# Side-chain preferences of a minibinder against a Streptomyces S1 domain protein

The target is an S1 RNA-binding domain-containing protein from an unclassified Streptomyces, and the sequence used may be just one of its domains. The binding site combines a short helix, several strands and nearby loops, with hydrophobic side chains flanked by charged ones. The binder has 63 residues in three helices.

Target sequence: MITVHAPSNESGLHFLISKAGSDSESWPHLQAALMPPSQWSDVRDSAVEEGVAETADRGRRTILETLEPGQVCKGVVSSIEKFGVLVDIGGLDGLVNVTELAWTHFEAASDIVEVGQQVTILVLGVDIEREQASFSLKALHPDPLEEFARVQFGRVIPGRVENVFFSVGVFVEVHENFKGLVPMHELAERNADQPENVLLYGDEVMVEVTGINLYRRRILLSLRS

Starting binder: MSKIEREFIELIKYIDDENLYEKVKDFVEVFKKRYGLEDISDEEMEELVQAGIRIWEEYKKYN

Predicted complex (target, then binder):
Amino acid sequence: MITVHAPSNESGLHFLISKAGSDSESWPHLQAALMPPSQWSDVRDSAVEEGVAETADRGRRTILETLEPGQVCKGVVSSIEKFGVLVDIGGLDGLVNVTELAWTHFEAASDIVEVGQQVTILVLGVDIEREQASFSLKALHPDPLEEFARVQFGRVIPGRVENVFFSVGVFVEVHENFKGLVPMHELAERNADQPENVLLYGDEVMVEVTGINLYRRRILLSLRS
Amino acid sequence: MSKIEREFIELIKYIDDENLYEKVKDFVEVFKKRYGLEDISDEEMEELVQAGIRIWEEYKKYN
Repeated sequence: MITVHAPSNESGLHFLISKAGSDSESWPHLQAALMPPSQWSDVRDSAVEEGVAETADRGRRTILETLEPGQVCKGVVSSIEKFGVLVDIGGLDGLVNVTELAWTHFEAASDIVEVGQQVTILVLGVDIEREQASFSLKALHPDPLEEFARVQFGRVIPGRVENVFFSVGVFVEVHENFKGLVPMHELAERNADQPENVLLYGDEVMVEVTGINLYRRRILLSLRS
Repeated sequence: MSKIEREFIELIKYIDDENLYEKVKDFVEVFKKRYGLEDISDEEMEELVQAGIRIWEEYKKYN
């Protein structure tokens, strides 16, 4: 029996230990985060299954038929769920997936919005057959990774080592919200016998920004002197 | 999303199926050291690694 009483952050420990049981219900938050927008209607179907809504179908369908991707709407947060936030835009609830709440990291959706809050959202897509709309809150705010890329690509900048992974490389925090990877082969070039010892957790380093992929949200770094 | 989940999501952005088991095990080992869980049995360790692999497989389906 694994019973963890470590005097540290217990939520992270529970995540790893509970996953030892292979229970897919233990991953609903992560599944939603990994799902592309085109499949968000499936996530909403799961949430709605527990509460059969009384139909205002004619009003909802009229709204759905006039909504278009890229449209900007005002709405009110009607509920907060693990997979995201429902926003009422005047007779239709749409889903802001947890990945669409903010560009920055957060512990819970309640850190970003609260029930009853007025918000402005961008329509990502509409599924007429499922009578569902997908929204984004973050899309109406500048992408900080895009700004970071514009400013820092090709530059040598300060960072702090956050994680050392023997088979992958070293993750370096280079921004309040971004980490980049120094690939293991660069560490091996500096110490072939013990590449994992070239950089240690907490080390302050200077790194060159050698690659940024805005779609995959990846930053590649180099230990250029 | 917990700190560990965010760290794992960050890792899986950079890996593919080449040496997947070793890469996920590396993540679990780092986490284990950080939170003082050195007494986890080999069987429990294996279960954690397999859970991480399943998460990666779900990620692959959508990305």

All structures here are models, and every verdict on binding is a prediction drawn from them, not a measurement. Each design mutates the template, the best binder so far, and is compared with it. Mutations are carried forward only when a design becomes the template.

## Contacts around target Leu30 and Phe165

The first mutation is Ile9 to Leu, in binder helix 1, where isoleucine rests against target Leu30 and Leu34. It is predicted to boost binding greatly, and the design becomes the template. Leu9 touches only Leu30, but binder Glu7 gains a hydrogen bond to target Asn163 and a salt bridge with Lys179. Leucine suits a helix better than β-branched isoleucine and may seat this one more favorably.

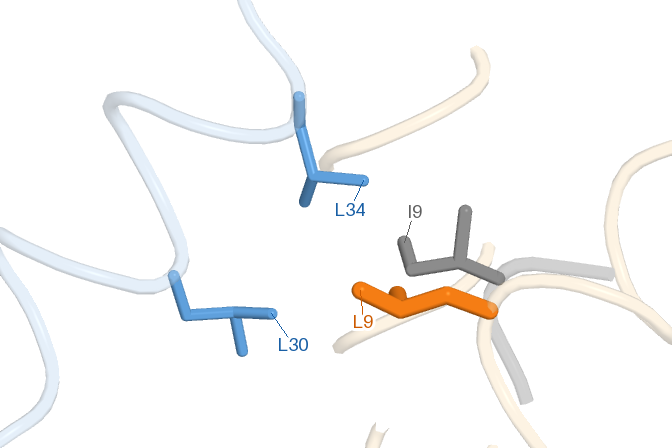
Ile9 to Leu beside target Leu30 and Leu34, with the old side chain gray, the new one orange and target residues blue. Dashes in these pictures mark polar contacts in a single prediction; only those that persist from model to model count as bonds in the text.

Asp26 to Glu is next paired with Glu58 to Tyr. Asp26, in helix 2, lies against target Phe165 and Phe166 and hydrogen-bonds to Ser167 and the loop backbone; Glu58, in helix 3, touches Trp27 and Leu34 and bonds to Gln31. The pair is predicted to boost binding and enters the template. Glu26 keeps the aspartate's contacts, while Tyr58 retains the Gln31 bond and lies across Gln31, Leu34 and Met35. A ring plausibly suits that greasy surface better than a carboxylate, though either mutation could be responsible.

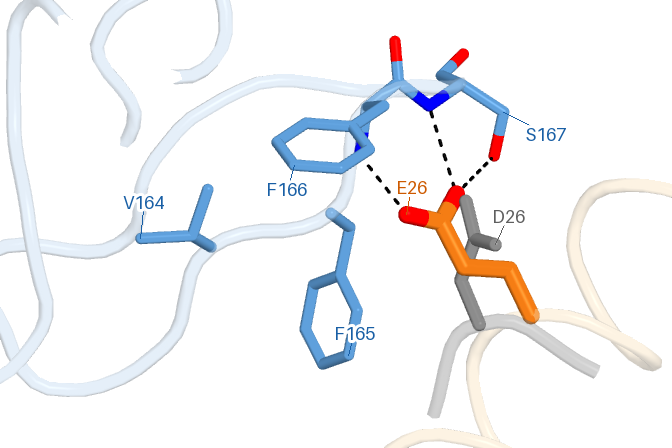
Asp26 to Glu with target Phe165, Phe166 and Ser167.

Another design combines Arg6 to Ser with Phe31 to Trp, replacing residues that lean on target His105 and Phe165, respectively. Predicted binding is diminished. Ser6 only grazes His105, and Trp31 finds no lasting partner. Serine may be too short and tryptophan too bulky for these places.

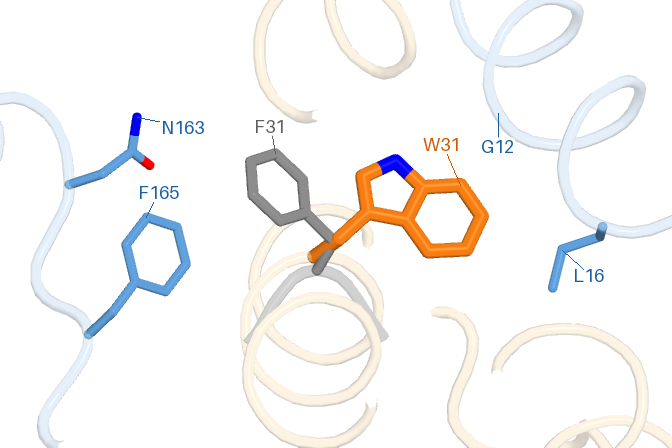
Phe31 to Trp near target Asn163 and Phe165.

## The binder's amino terminus and the target's loops

Met1 to Lys comes with Phe31 to Ala. Met1 touches target His29 and forms backbone hydrogen bonds with Phe106 and Glu107, while Phe31 meets Phe165. Together the mutations are predicted to diminish binding sharply. The binder shifts, Lys1 keeps only a backbone bond to Glu107, and Ala31 merely brushes Leu13. Losing two hydrophobic supports probably unsettles helix 1, where Glu7 and Leu9 also lose their partners.

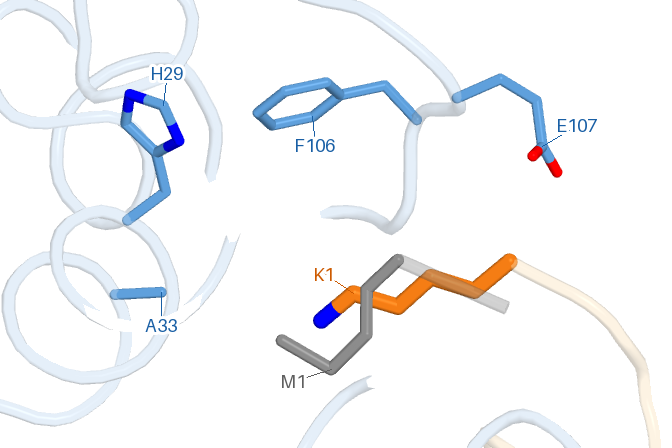
Met1 to Lys among target His29, Phe106 and Glu107.

Three mutations follow: Arg6 to Phe, Ile12 to Val and Leu48 to Asn. Arg6 lies against target His105, Ile12 hardly reaches Leu34, and Leu48, in helix 3, contacts Leu16 and Ile17. This combination is predicted to boost binding and becomes the template. Phe6 stays on His105, Val12 has no steady partner, Asn48 meets Phe15, and binder Met1 adds a backbone bond to His105. Ring-to-ring packing at position 6 is an attractive explanation, but no design isolates it.

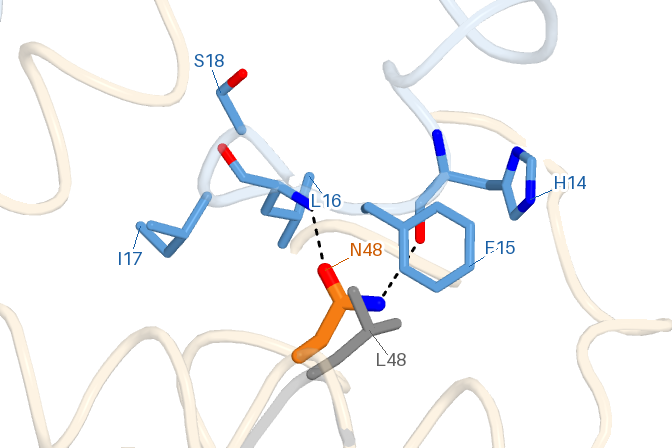
Leu48 to Asn beside target Phe15, Leu16 and Ile17.

Leu37 to Phe and Glu44 to Tyr alter a binder loop residue that skims target Leu13 and a helix 3 residue with no regular contact. The prediction is essentially unchanged, so the template stands. Phe37 reaches Leu13 and Phe15, while Tyr44 remains unengaged. Extra packing on this target loop apparently adds little.

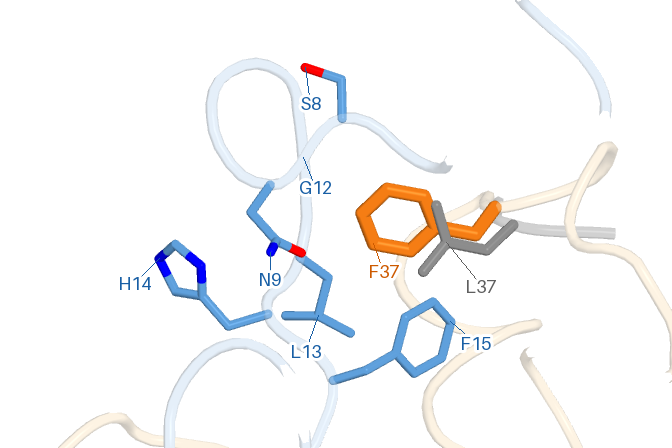
Leu37 to Phe near target Leu13 and Phe15.

The next design makes Met1 to Gly and Ile4 to Phe. Met1 now rests on target Leu30 and bonds through its backbone to His105, Phe106 and Glu107; Ile4 scarcely meets Leu13. A large drop in binding is predicted. Gly1 holds nothing, Phe4 contacts Leu16, and the shifted binder brings its Glu7 near the like charge of target Glu162. Flexible glycine may release the terminus, although the added ring could also displace the helix.

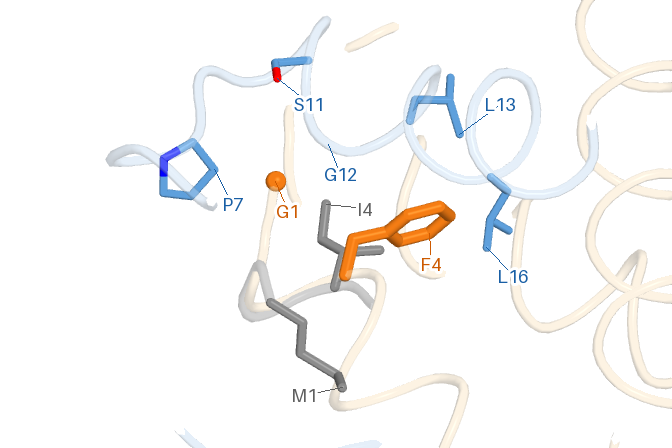
Met1 to Gly and Ile4 to Phe near target Leu13 and Leu16, with the old binder laid onto the new pose.

## Helix 2 and its neighbors in helix 1

Val30 to Met changes a single helix 2 residue that sits on target Phe165. It is predicted to diminish binding. Met30 touches both Asn163 and Phe165, but neighboring binder Phe31 loses those same contacts. The longer chain seems to crowd out the ring.

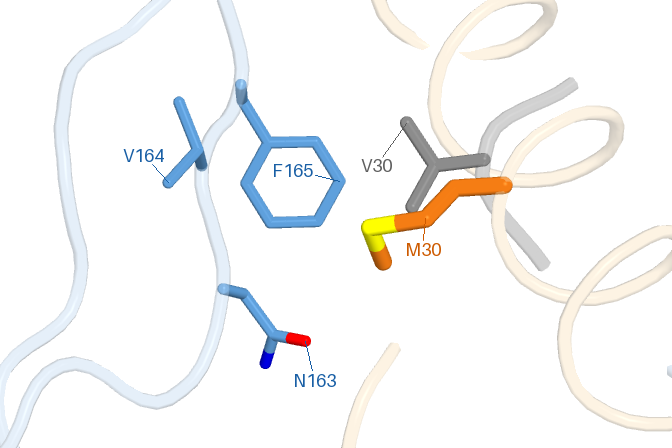
Val30 to Met against target Asn163 and Phe165.

Leu9 to Ile, Glu26 to Leu and Phe27 to Asn are made together. In this template Leu9 contacts target Leu30 and Leu34, Glu26 bonds to the Phe166–Ser167 loop, and Phe27 touches Leu16 and Phe165. Predicted binding falls steeply, and no reliable pose emerges. New contacts therefore cannot be read, but the design reverses a favorable mutation, removes a hydrogen-bonding carboxylate and makes a hydrophobic position polar.

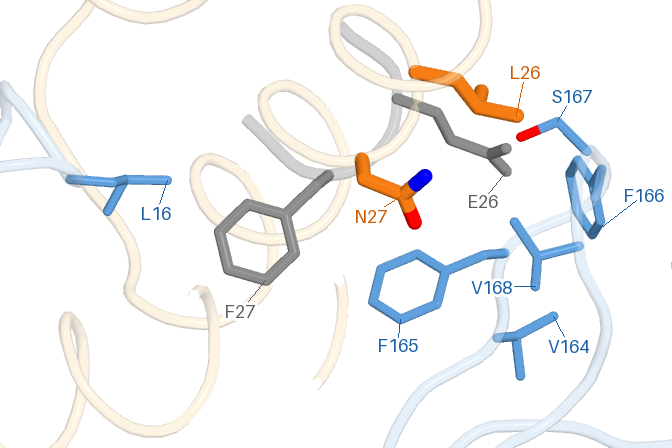
Glu26 to Leu and Phe27 to Asn near target Leu16, Phe165, Phe166 and Ser167, with the variant laid onto the earlier pose.

Phe6 to Lys, Lys13 to Gly and Lys23 to Val replace residues touching target His105, Arg218 and Val168, respectively. The set is predicted to diminish binding severely. Lys6 forms a salt bridge with Glu107, Gly13 keeps only a backbone bond to Arg218, and Val23 still meets Val168. The binder moves, and its Tyr14 leaves target Leu220. Lost packing and a more flexible helix may outweigh the new ion pair.

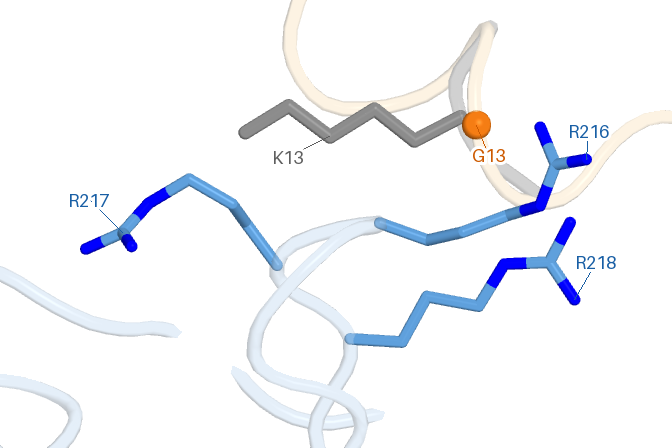
Lys13 to Gly beside target Arg216, Arg217 and Arg218.

A further design carries Glu5 to His, Phe27 to Tyr and Arg34 to Met. Glu5 hydrogen-bonds to target His29, Phe27 lies between Leu16 and Phe165, and Arg34 bonds to Asn163 and the Glu162 backbone. Binding is predicted to be greatly diminished, and the binder cannot be placed with confidence. Methionine cannot supply arginine's hydrogen bonds, and a tyrosine hydroxyl may fit poorly among hydrophobic neighbors, but the causes remain inseparable.

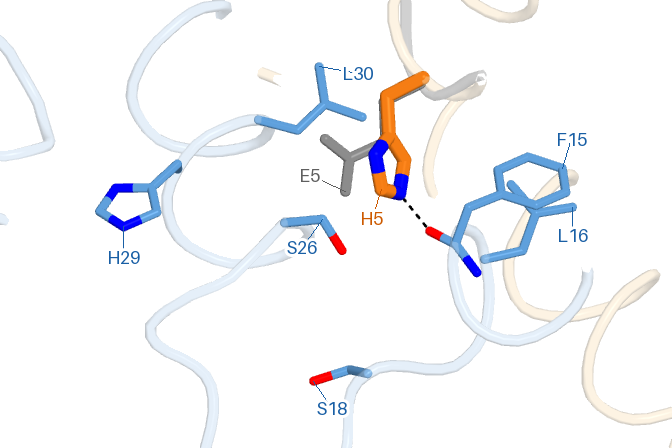
Glu5 to His near target His29 and Leu30.

Phe8 to His and Phe31 to Tyr exchange two rings, the first touching target Ile17 and the second Asn163 and Phe165. The model predicts diminished binding. His8 has no stable contact, Tyr31 meets Phe15 instead, and binder Glu7 and Arg34 lose their bonds to Asn163. Like tryptophan and alanine, tyrosine at 31 fails to hold Phe165, suggesting a close fit for phenylalanine, though each substitution came with another mutation.

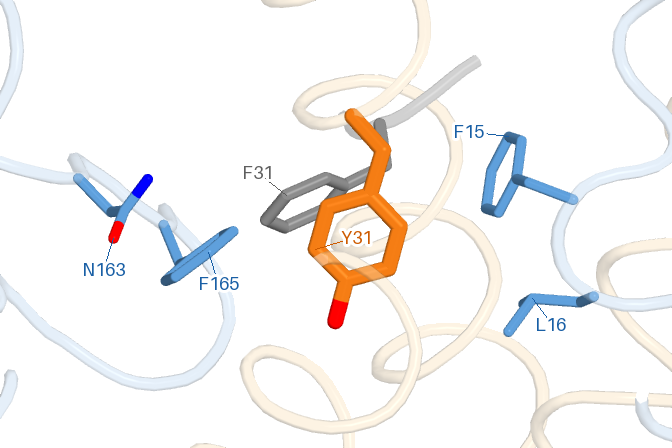
Phe31 to Tyr among target Phe15, Asn163 and Phe165.

## Helix 3 and the interface margins

Ala51 to Glu and Tyr58 to Glu alter helix 3 where it meets target Ile17 and Leu34, respectively. They are predicted to diminish binding markedly. Neither glutamate keeps a steady contact, and the pose changes. Loss of the tyrosine's hydrophobic packing is a plausible contributor.

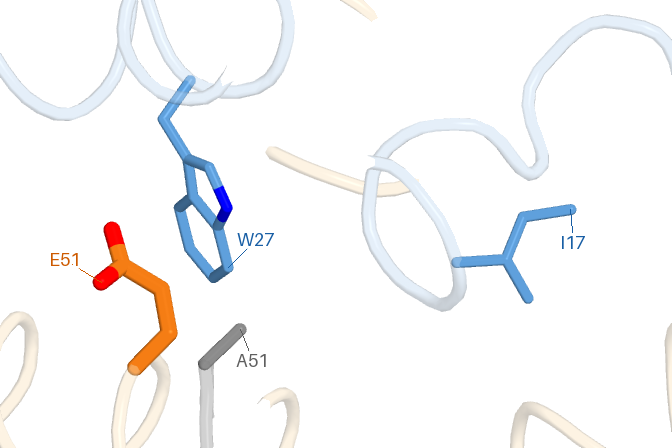
Ala51 to Glu near target Ile17 and Trp27.

Lys3 to His, Leu37 to Tyr and Ala51 to Asp come next. Lys3 sits near the like-charged target Lys179, Leu37 grazes Leu13, and Ala51 touches Ile17. Predicted binding holds about level, and the template is retained. His3 brushes His105 and Glu107, Tyr37 lies on Gly12 and Leu13, and Asp51 meets Leu16. Position 51 can thus accept an acid in this setting, although gains and losses may cancel.

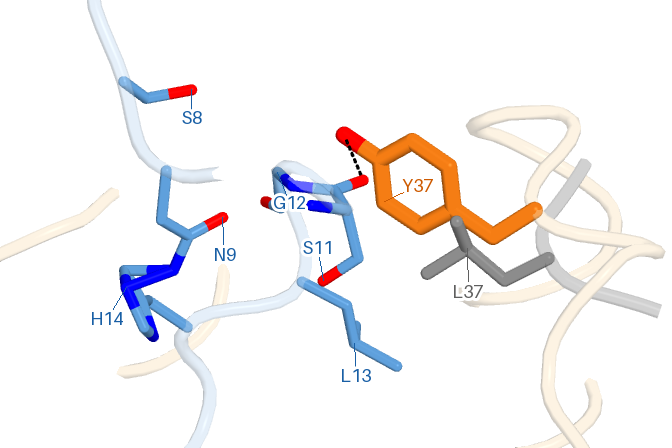
Leu37 to Tyr beside target Gly12 and Leu13.

Phe6 to Lys recurs, now with Gly52 to Ala. Phe6 rests on target His105, and Gly52 only just reaches Ile17. This pair is predicted to diminish binding. Lys6 again pairs with Glu107 and Ala52 has no consistent contact, while the binder shifts and its Met1 loses all its backbone bonds to the target. Both Lys6 designs disturb those bonds, suggesting that the ring helps position the terminus.

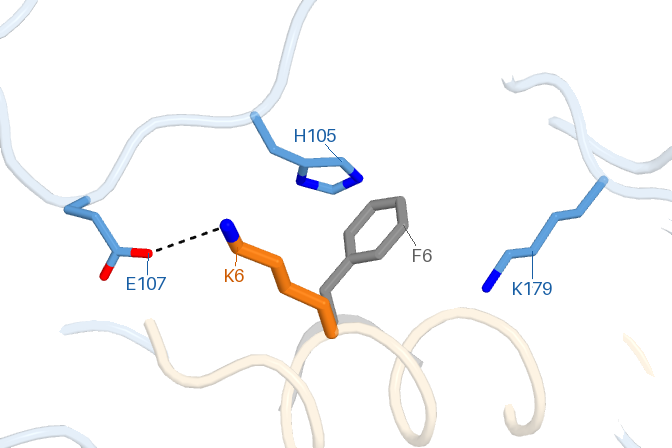
Phe6 to Lys with target His105 and Glu107.

Lys13 to Trp accompanies Tyr35 to Lys. Lys13 lies along target Arg218 and bonds to it through the backbone, whereas Tyr35 has no steady partner on the target. Here the predicted loss of binding is large. Trp13 spreads over Tyr215, Arg216 and Arg218 without that bond, and Lys35 stays unengaged. Binder Leu11 leaves target Phe165, and binder Glu7 and Arg34 each lose a hydrogen bond, so the bulky ring may gain edge contacts at the center's expense.

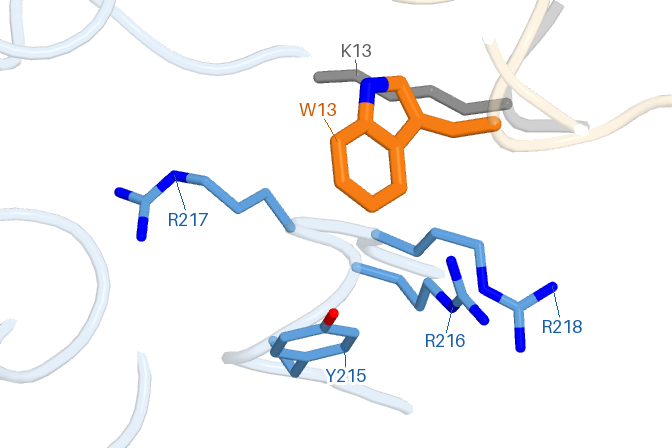
Lys13 to Trp against target Tyr215, Arg216 and Arg218.

Lys23 to Met alters a helix 2 residue lying against target Val168. On its own it is predicted to diminish binding strongly. Met23 moves to Ser167, binder Ile15 loses Val168, and binder Tyr14 loses Leu220 and its bond to the Ile219 backbone. The Val23 design also separated Tyr14 from Leu220, so lysine may help organize this region, though the contacts do not show how.

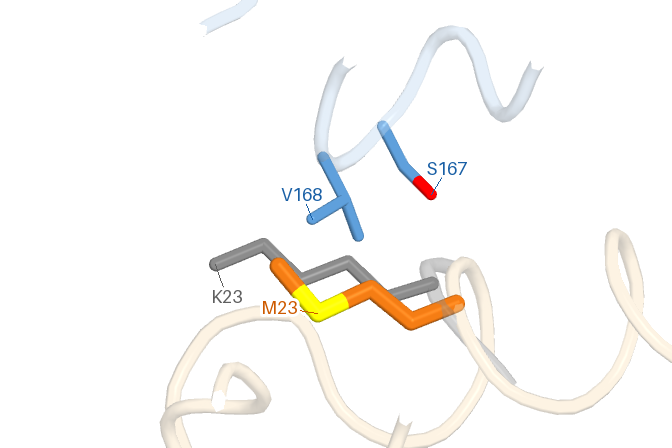
Lys23 to Met near target Ser167 and Val168.

Leu37 to Thr and Glu44 to Ile revisit the loop residue skimming target Leu13 and the unengaged helix 3 position. Binding is predicted to be diminished. Thr37 only brushes Ser11, and Ile44 finds no partner. Such sparse contacts do not explain the decline.

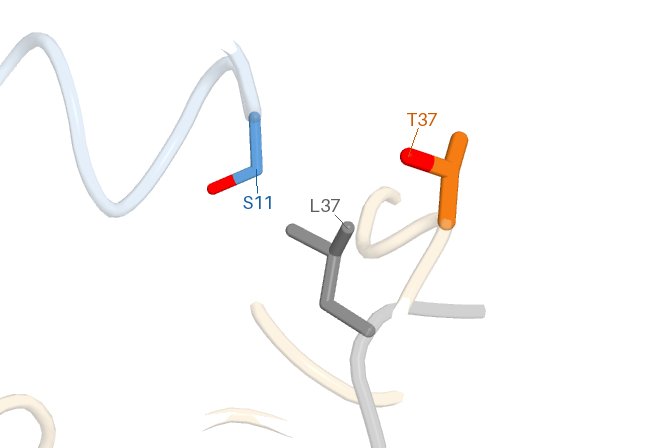
Leu37 to Thr near target Ser11, with the old binder laid onto the new pose.

## The interface as a whole

The best design carries Ile9 to Leu, Asp26 to Glu, Glu58 to Tyr, Arg6 to Phe, Ile12 to Val and Leu48 to Asn. It is predicted to bind far better than the starting binder, and its modeled interface is confident.

Final binder: MSKIEFEFLELVKYIDDENLYEKVKEFVEVFKKRYGLEDISDEEMEENVQAGIRIWEYYKKYN

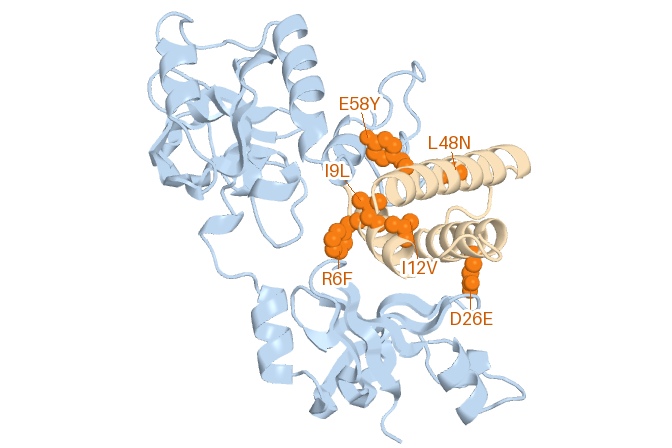
The final complex, with the target pale blue, the binder pale orange and side chains that differ from the start as orange spheres.

The predictions favor a binder that covers two hydrophobic patches. Around target Phe165 and Val168, that means Leu11, a compact Val30, phenylalanines at 27 and 31, and lysine at 23. Along target Leu30 and Leu34, it means leucine at 9, the clearest single gain, supported by Met1 and Tyr58. Binder Tyr14, never mutated, covers target Phe171, Leu181 and Leu220, and a ring at 6 appears to suit His105.

Polar residues secure the borders: binder Glu7 at target Asn163 and Lys179, an acid at 26 for the Phe166–Ser167 loop, Arg34 at Glu162 and Asn163, and Lys13 along Arg218. Positions 37 and 44 tolerate aromatic residues without predicted gain. The models argue against extra bulk at 13, 30 or 31, against replacing Met1 or Lys23, and against trading packing for an isolated salt bridge, although only the preferences at 9, 23 and 30 rest on single mutations.